A helical minibinder against a cupin barrel

The starting design was a minibinder of 75 residues that laid its first two helices across the strands of its target, a Cupin 2 conserved barrel domain-containing protein.

Target sequence: MKKPFRYFKDLRGEIQKFSCKGAEFNLIFTKKGAYRSGDVHKSAQYDIILKGGFEITMRKGKKNVKIRAGKNRLVVIPKNTPHLFRAMKDSVMIEWWDGKFEAAYYMPYRKIVEESIARAKKGR

Starting binder sequence: SSRRELLEAFVSAFNLLLQLGPEARKPLIGVTHRLVEAFGDSERDRIRELRREARRSDSENAPAVLKILDDYFRR

Co-folded model of the target and the binder:
């Protein structure tokens, strides 16, 4: 059985994760310029920025809608809304969902995330 | 520790959401459930403090979280 508390680290920073019975709650550290997400959920997603800030792109219909969120802002990503996060500075956020956690990639955004990770590795 | 950092982040979220308007009620309920599930037994005094904060609050969001917290401490 998986531990309910898990820890993940890569070049972008780290994720401290609690998971129990499909419910998930994350504390996420992200370095300036790094991308996260590129996915979509069947449940609404909630994020609160504790430090720094993010540019958040959401696919609403055929349009990419961008918002910026800084410290102490509640961000709501509606269900079935592909989203992409880019840290505008070193940032800390928490996130959780209204319902069970599941994810699918939204490839137009996920490609951006993956290419950004690949470029960071090569530039080292 | 990672566990302590996650706890304090959840507590920060609870306090922020409690003071926001009714649009924060649903996410606040979610945070409260996660706090109880992840930390109820190991950080019981910290969770009890959140119940005290909710009892002192005049936020319209307070009754929803008090139901969860009162149920937890009744057990």
């Amino acid at each position: 059985m998986k531990k309910p508390f898990r820890y993940f680290k890569d070049l972008r920073g780290e994720i401290q994760k609690f998971s129990c019975k499909g419910a998930e709650f994350n504390l996420i550290f992200t370095k300036k310029g790094a991308y996260r997400s590129g996915d979509v959920h069947k449940s609404a997603q909630y994020d609160i920025i504790l430090k720094g800030g993010f540019e958040i792109t959401m696919r609403k219909g055929k349009k990419n809608v961008k918002i910026r969120a800084g410290k102490n802002r509640l961000v709501v990503i509606p269900k079935n809304t592909p989203h992409l996060f880019r840290a505008m500075k070193d940032s800390v956020m928490i996130e959780w969902w209204d319902g069970k956690f599941e994810a699918a990639y939204y490839m137009p955004y996920r490609k951006i995330v993956e290419e950004s990770i690949a470029r960071a590795k090569k530039g080292r | 520790s990672s566990r302590r950092e996650l706890l304090e982040a959840f507590v920060s979220a609870f306090n922020l959401l409690l003071q926001l308007g009714p649009e924060a009620r649903k996410p606040l309920i979610g945070v409260t459930h996660r706090l109880v599930e992840a930390f109820g037994d190991s950080e019981r005094d910290r969770i009890r403090e959140l119940r005290r904060e909710a009892r002192r609050s005049d936020s319209e969001n307070a009754p929803a979280v008090l139901k969860i917290l009162d149920d937890y401490f009744r057990r």

The first helix rested on a largely hydrophobic surface that included target Phe18, Phe25, Leu27, Ile48 and Ile94, while the second ran over target Tyr46 and Trp96. Structures and binding effects alike were computed, not measured. Each step made swaps in the parent, the best binder up to that point.

The first step was Glu5Ala + Arg25Ala. Binder Glu5 hydrogen-bonded to target Gln16 but lay near the like charge of target Glu14, while binder Arg25 had no steady partner. For this variant, the predicted strength of binding shrank sharply. The model could not place it reliably, leaving no contacts to explain the loss or assign it to either swap.

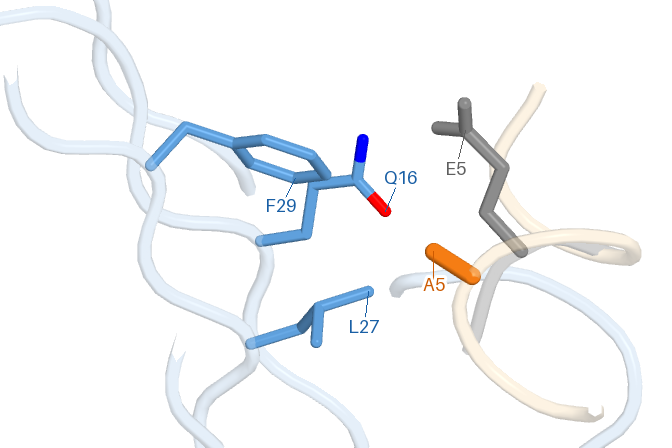
Glu5Ala near target Gln16, Leu27 and Phe29, with the old side chain in gray, the new one in orange and target residues in blue. Each close-up shows one of several predicted models, with close polar atoms joined by dashes; only those that persist from model to model count as bonds in the text.

Next came Ala13Gln + Gly30Ala + Glu37Gln. Binder Ala13 sat against target Ile94, and binder Gly30 and Glu37 grazed target Trp96 and Phe18, respectively. With these swaps, the binder was expected to bind much worse. No dependable arrangement emerged. A long, polar glutamine may have been a poor substitute for a methyl group facing hydrophobic surface.

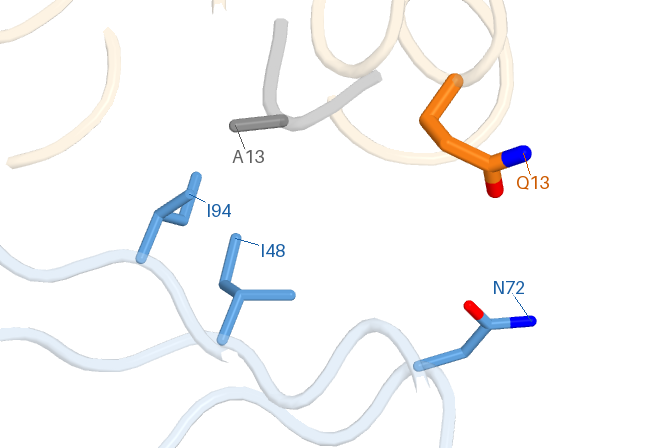
Ala13Gln near target Ile48, Asn72 and Ile94, with the variant overlaid on the parent's pose.

The third step combined Glu5Ala + Leu28Val + Val31Ile. Binder Glu5 still lay by target Gln16 and Glu14, binder Leu28 made no lasting contact, and binder Val31 leaned on target Trp96. The model suggested that these swaps enhanced recognition of the target, and the variant became the parent. Ile31 reached target Phe25 as well as Trp96, Ala5 brushed target Gln16 and Leu27, and Val28 stayed clear. An extra carbon between aromatic rings and relief of charge repulsion were both plausible contributions. Alanine at position 5 was evidently acceptable in this company.

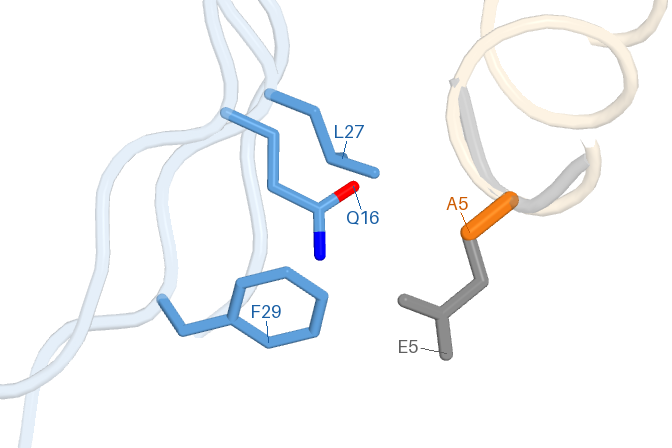
Glu5Ala beside target Gln16, Leu27 and Phe29.

In Leu35Ile + Ala38Val, binder Leu35 had no regular target contact, and binder Ala38 rested on target Phe18. Relative to the parent, the variant was predicted to bind far worse. The binder shifted, neither new side chain engaged the target, and binder Pro27 lost its backbone hydrogen bond to target Trp96. Two β-branched residues a turn apart may have unsettled the second helix.

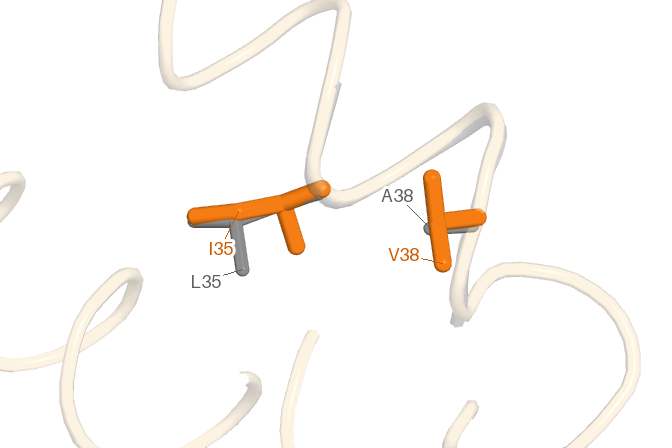
Leu35Ile and Ala38Val, with the parent overlaid on the new pose and no target residue near enough to draw.

Ala5Ser + Phe10Ser altered binder Ala5, lightly touching target Gln16 and Leu27, and binder Phe10, lying against target Phe25. By the model's reckoning, this was a much weaker binder than the parent. Its position on the target was uncertain. Serines would cover hydrophobic surface poorly and favor a helix less.

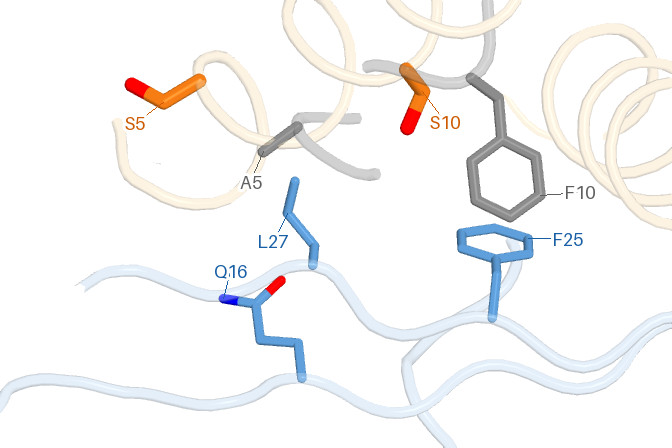
Phe10Ser and Ala5Ser near target Gln16, Phe25 and Leu27.

Phe10Met + Phe39Leu replaced the same ring against target Phe25, along with binder Phe39, which by then had no steady target contact. The predicted effect on binding was positive, and both swaps were carried forward. Met10 made no persistent contact and Leu39 only grazed target Met1, so their own contacts did not explain the gain. Smaller but still hydrophobic side chains may have let the helices settle differently: binder Arg34, for instance, now hydrogen-bonded to the backbone of target Glu24.

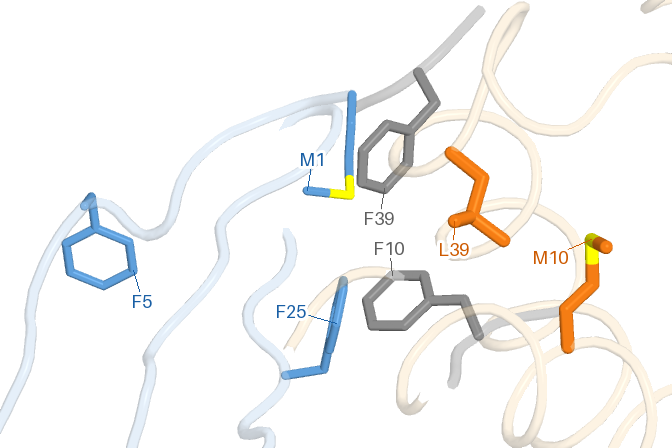
Phe10Met and Phe39Leu with target Met1, Phe5 and Phe25.

Ile31Phe + Ser42Ile followed. Binder Ile31 nestled among target Phe25, Ile94 and Trp96, and binder Ser42, in the third helix, just reached target Met1. The computed strength of binding fell steeply. Phe31 kept the same neighbors and Ile42 pressed against target Met1, but binder Leu6 lost target Leu27 and binder Arg34 lost its bond to target Glu24. The bulkier ring may have propped the surfaces apart.

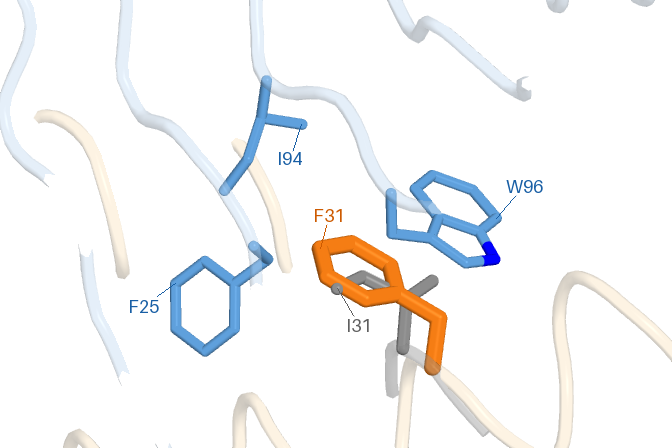
Ile31Phe among target Phe25, Ile94 and Trp96.

Ile31Lys + Glu37Arg changed that same enclosed isoleucine and binder Glu37, which lay along target Cys20 and Lys21. With both swaps made, the binder was predicted to bind far worse. The model found no convincing placement. Lysine would have brought a charge into a hydrophobic site, and arginine a like charge beside target Lys21; either could have been costly.

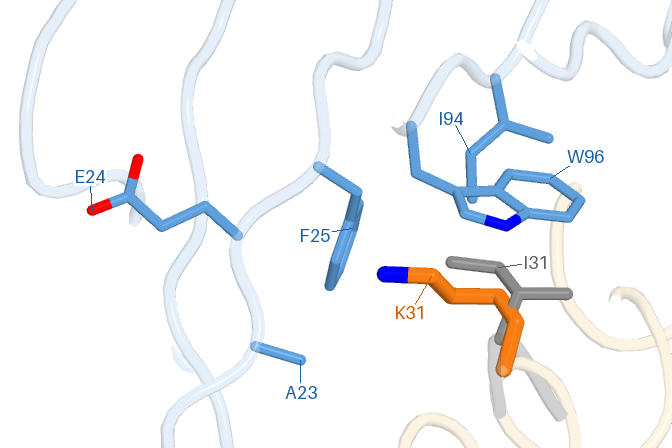
Ile31Lys near target Ala23, Glu24, Phe25, Ile94 and Trp96.

The next step, Leu16Ile + Ile31Pro, involved binder Leu16, resting on target Ile48, and again Ile31 in its hydrophobic site. The model suggested that the pair greatly hindered recognition. Ile16 met target Ile48 and Asn72, but Pro31 retained only target Trp96. Binder Leu6 parted from target Phe25, and the bond from binder Arg34 to target Glu24 disappeared. Proline probably underfilled the site and, lacking an amide hydrogen, disturbed the helix.

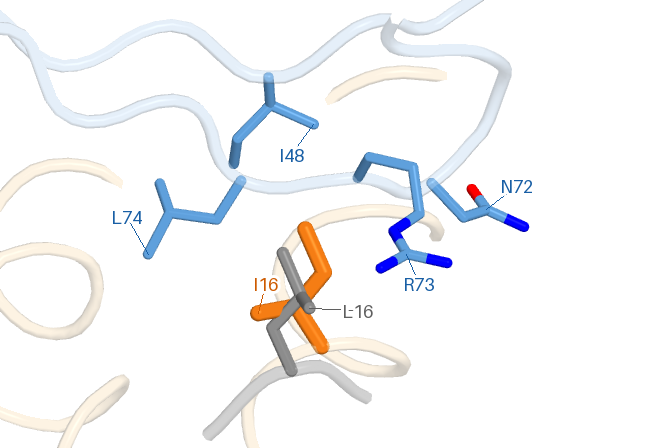
Leu16Ile beside target Ile48, Asn72, Arg73 and Leu74.

Ala13Val + Leu39Met changed two binder residues in glancing contact, Ala13 with target Ile48 and Leu39 with target Met1. Compared with the parent, the variant was expected to bind much worse. Val13 skimmed target Ile48 and Ile94, and binder Met39 and Glu43 settled against target Met1. However, binder Ala5 traded target Leu27 for Phe29, binder Leu6 also left target Leu27, and binder Ala9 left target Ile94. Extra bulk at position 13 may have displaced the first helix.

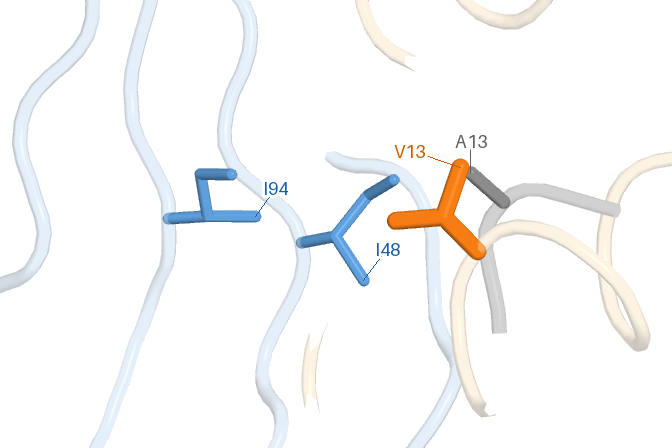
Ala13Val with target Ile48 and Ile94.

In Pro27Tyr + Ile31Leu, binder Pro27 lay against target Tyr46 and made a backbone hydrogen bond to target Trp96, while binder Ile31 touched target Phe25, Ile94 and Trp96. As modelled, the variant was a far weaker binder than the parent. It had no well-defined binding mode. Tyrosine may have been too large for the proline's place, and leucine's different branching could also have mattered.

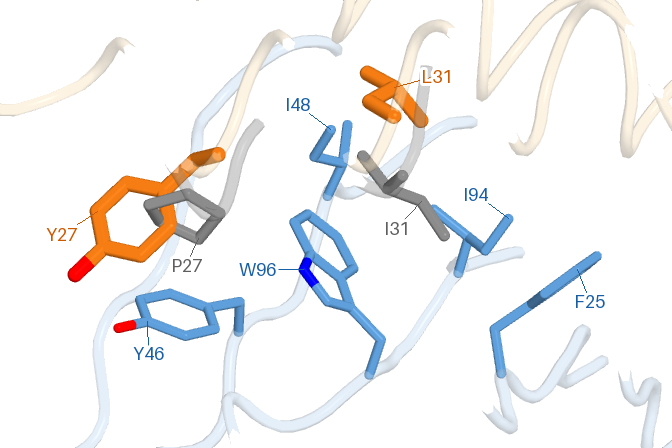
Pro27Tyr and Ile31Leu near target Phe25, Tyr46 and Trp96, with the variant overlaid on the parent's pose.

Ser2Arg + Leu16Val acted at opposite ends of the first helix, where binder Ser2 hydrogen-bonded to target Gln16 and binder Leu16 covered target Ile48. The predicted effect on binding was negative. Arg2 kept the hydrogen bond and added target Pro4 and Phe18, but Val16 touched target Leu74 instead of Ile48, and binder Leu6 lost target Leu27. Gains at the edge apparently did not repay the lost hydrophobic contacts.

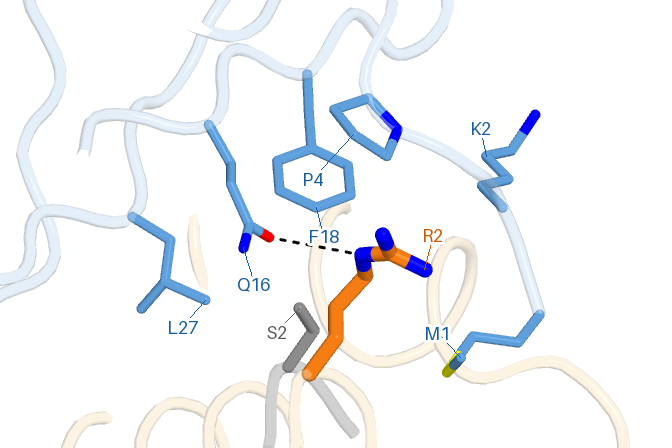
Ser2Arg near target Pro4, Gln16 and Phe18.

Leu6Phe + Ala9Leu + Ala24Asp came next. Binder Leu6 contacted target Met1, Phe18, Phe25 and Leu27, binder Ala9 faced target Leu50 and Ile94, and binder Ala24, in a loop, grazed target Leu74. The expected strength of binding dropped greatly. Phe6 and Leu9 kept the same partners, Asp24 lay against target Leu74, and binder Pro27 gained side-chain contact with target Trp96. The contacts gave no clear explanation, though crowding or a carboxylate beside leucine were possible causes.

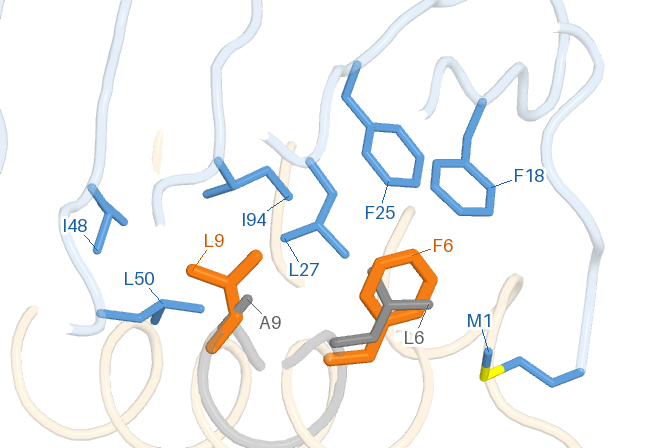
Leu6Phe and Ala9Leu with target Phe18, Phe25, Leu27, Leu50 and Ile94.

Leu6Ile + Glu37Met revisited binder Leu6 in that cluster and binder Glu37 beside target Cys20 and Lys21. Given these swaps, the binder was expected to bind much worse. Ile6 no longer reached target Leu27, and Met37 merely brushed target Lys2 and Cys20. Branching nearer the backbone seemed to shorten the reach at position 6, and methionine gave up a charge complementary to target Lys21.

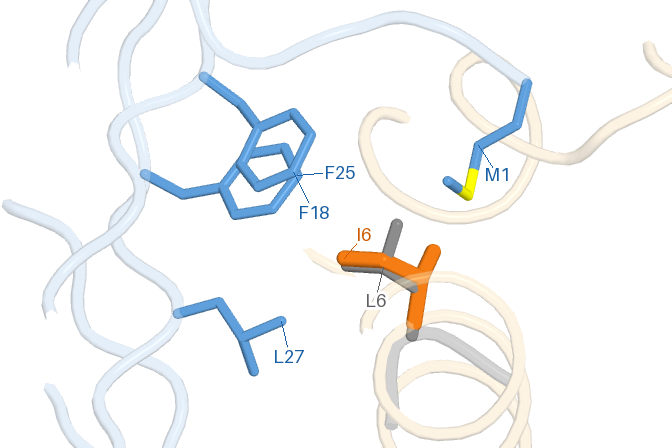
Leu6Ile among target Met1, Phe18, Phe25 and Leu27.

Leu16Tyr + Pro27Leu replaced the binder leucine on target Ile48 and the proline against target Tyr46 and Trp96. The model suggested that this severely hindered recognition. No trustworthy complex was obtained. Both residues grew, and either might have obstructed the close approach of its helix.

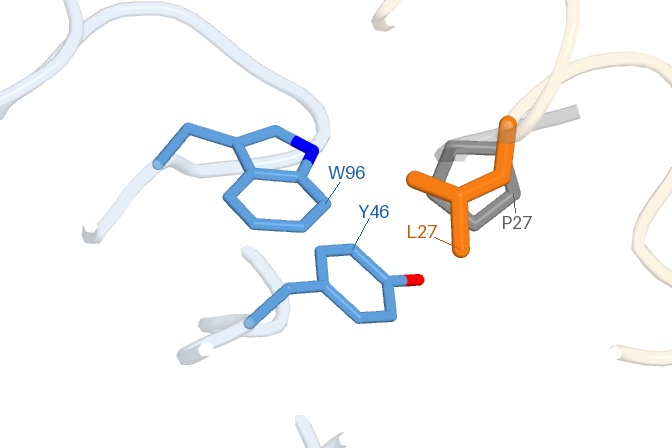
Pro27Leu near target Tyr46 and Trp96, with the variant overlaid on the parent's pose.

In Ser2Thr + Ala38Val, binder Ser2 hydrogen-bonded to target Gln16, and binder Ala38 made a backbone-to-backbone hydrogen bond with target Lys2. Relative to the parent, the variant was predicted to bind better, and it became the new parent. Both bonds survived, while Thr2 added side-chain packing against target Gln16 and Val38 reached target Phe18 and Phe25. Modest enlargement appeared to fill spare room. The earlier setback with Val38 may therefore have reflected its partner, Leu35Ile, or the different parent.

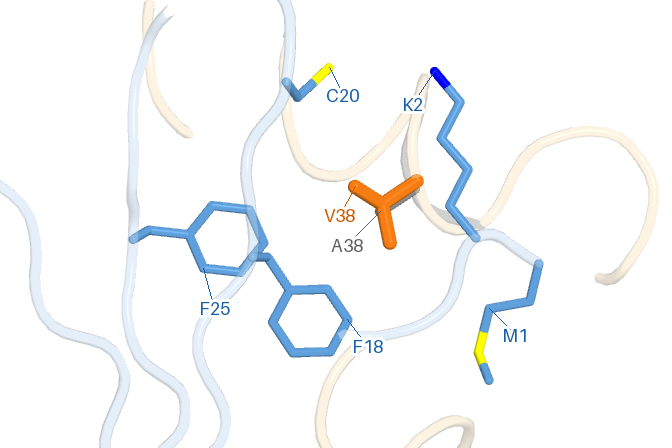
Ala38Val with target Met1, Lys2, Phe18, Cys20 and Phe25.

Arg3Val + Ala5Ser + Pro27Met changed binder Arg3 on target Met1, binder Ala5 on target Leu27, and binder Pro27 at target Tyr46 and Trp96. By the model's reckoning, the variant was a much weaker binder than the parent. It could not be positioned with any certainty. Loss of the compact proline ring was again a plausible cause, as was a hydroxyl facing target Leu27.

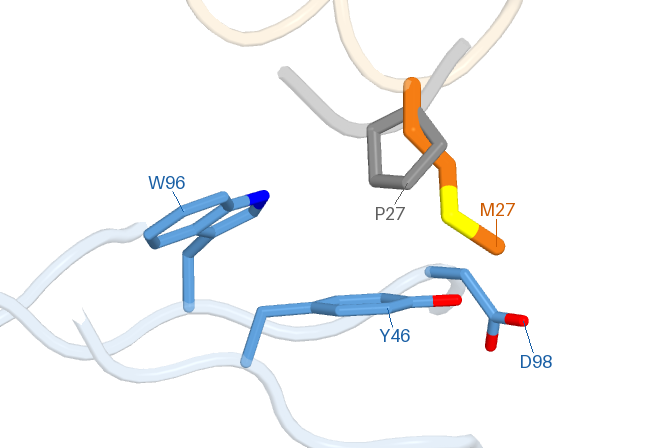
Pro27Met near target Tyr46, Trp96 and Asp98, with the variant overlaid on the parent's pose.

The best design overall came from the Ser2Thr + Ala38Val step and carried Ser2Thr + Glu5Ala + Phe10Met + Leu28Val + Val31Ile + Ala38Val + Phe39Leu. Its interface was modelled with confidence, and it was predicted to bind far better than the starting design.

Final binder sequence: STRRALLEAMVSAFNLLLQLGPEARKPVIGITHRLVEVLGDSERDRIRELRREARRSDSENAPAVLKILDDYFRR

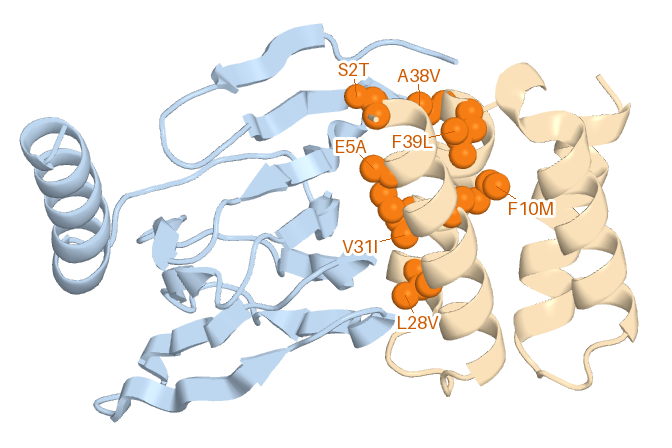
The final complex, with the target in pale blue, the binder in pale orange and side chains that differ from the start as orange spheres.

The predictions favored closely fitted aliphatic side chains over the target's hydrophobic strands, although no swap was tested alone. Binder Leu6, Ile31, Leu35 and Val38 converged on target Phe25, with Leu6 also reaching target Leu27 and Ile31 reaching target Ile94 and Trp96. Binder Leu16 and Val28 covered target Ile48 and Leu74. Small alanines were preferred at binder positions 5, 9 and 13, and proline at 27, against target Tyr46 and backbone-bonded to Trp96. Around this core, the favored design made hydrogen bonds from binder Thr2 and Ser12 to target Gln16 and Asn72, and from binder Arg34 and the Val38 backbone to the backbone of target Glu24 and Lys2. It also kept the acidic binder Glu37 beside target Lys21.

The predictions argued against replacing binder Pro27, putting a ring or charge at position 31, enlarging positions 9 and 13, placing serine at 5, or reshaping the leucines at 6 and 16. Added contacts at the rim were not favored when the central hydrophobic fit was lost.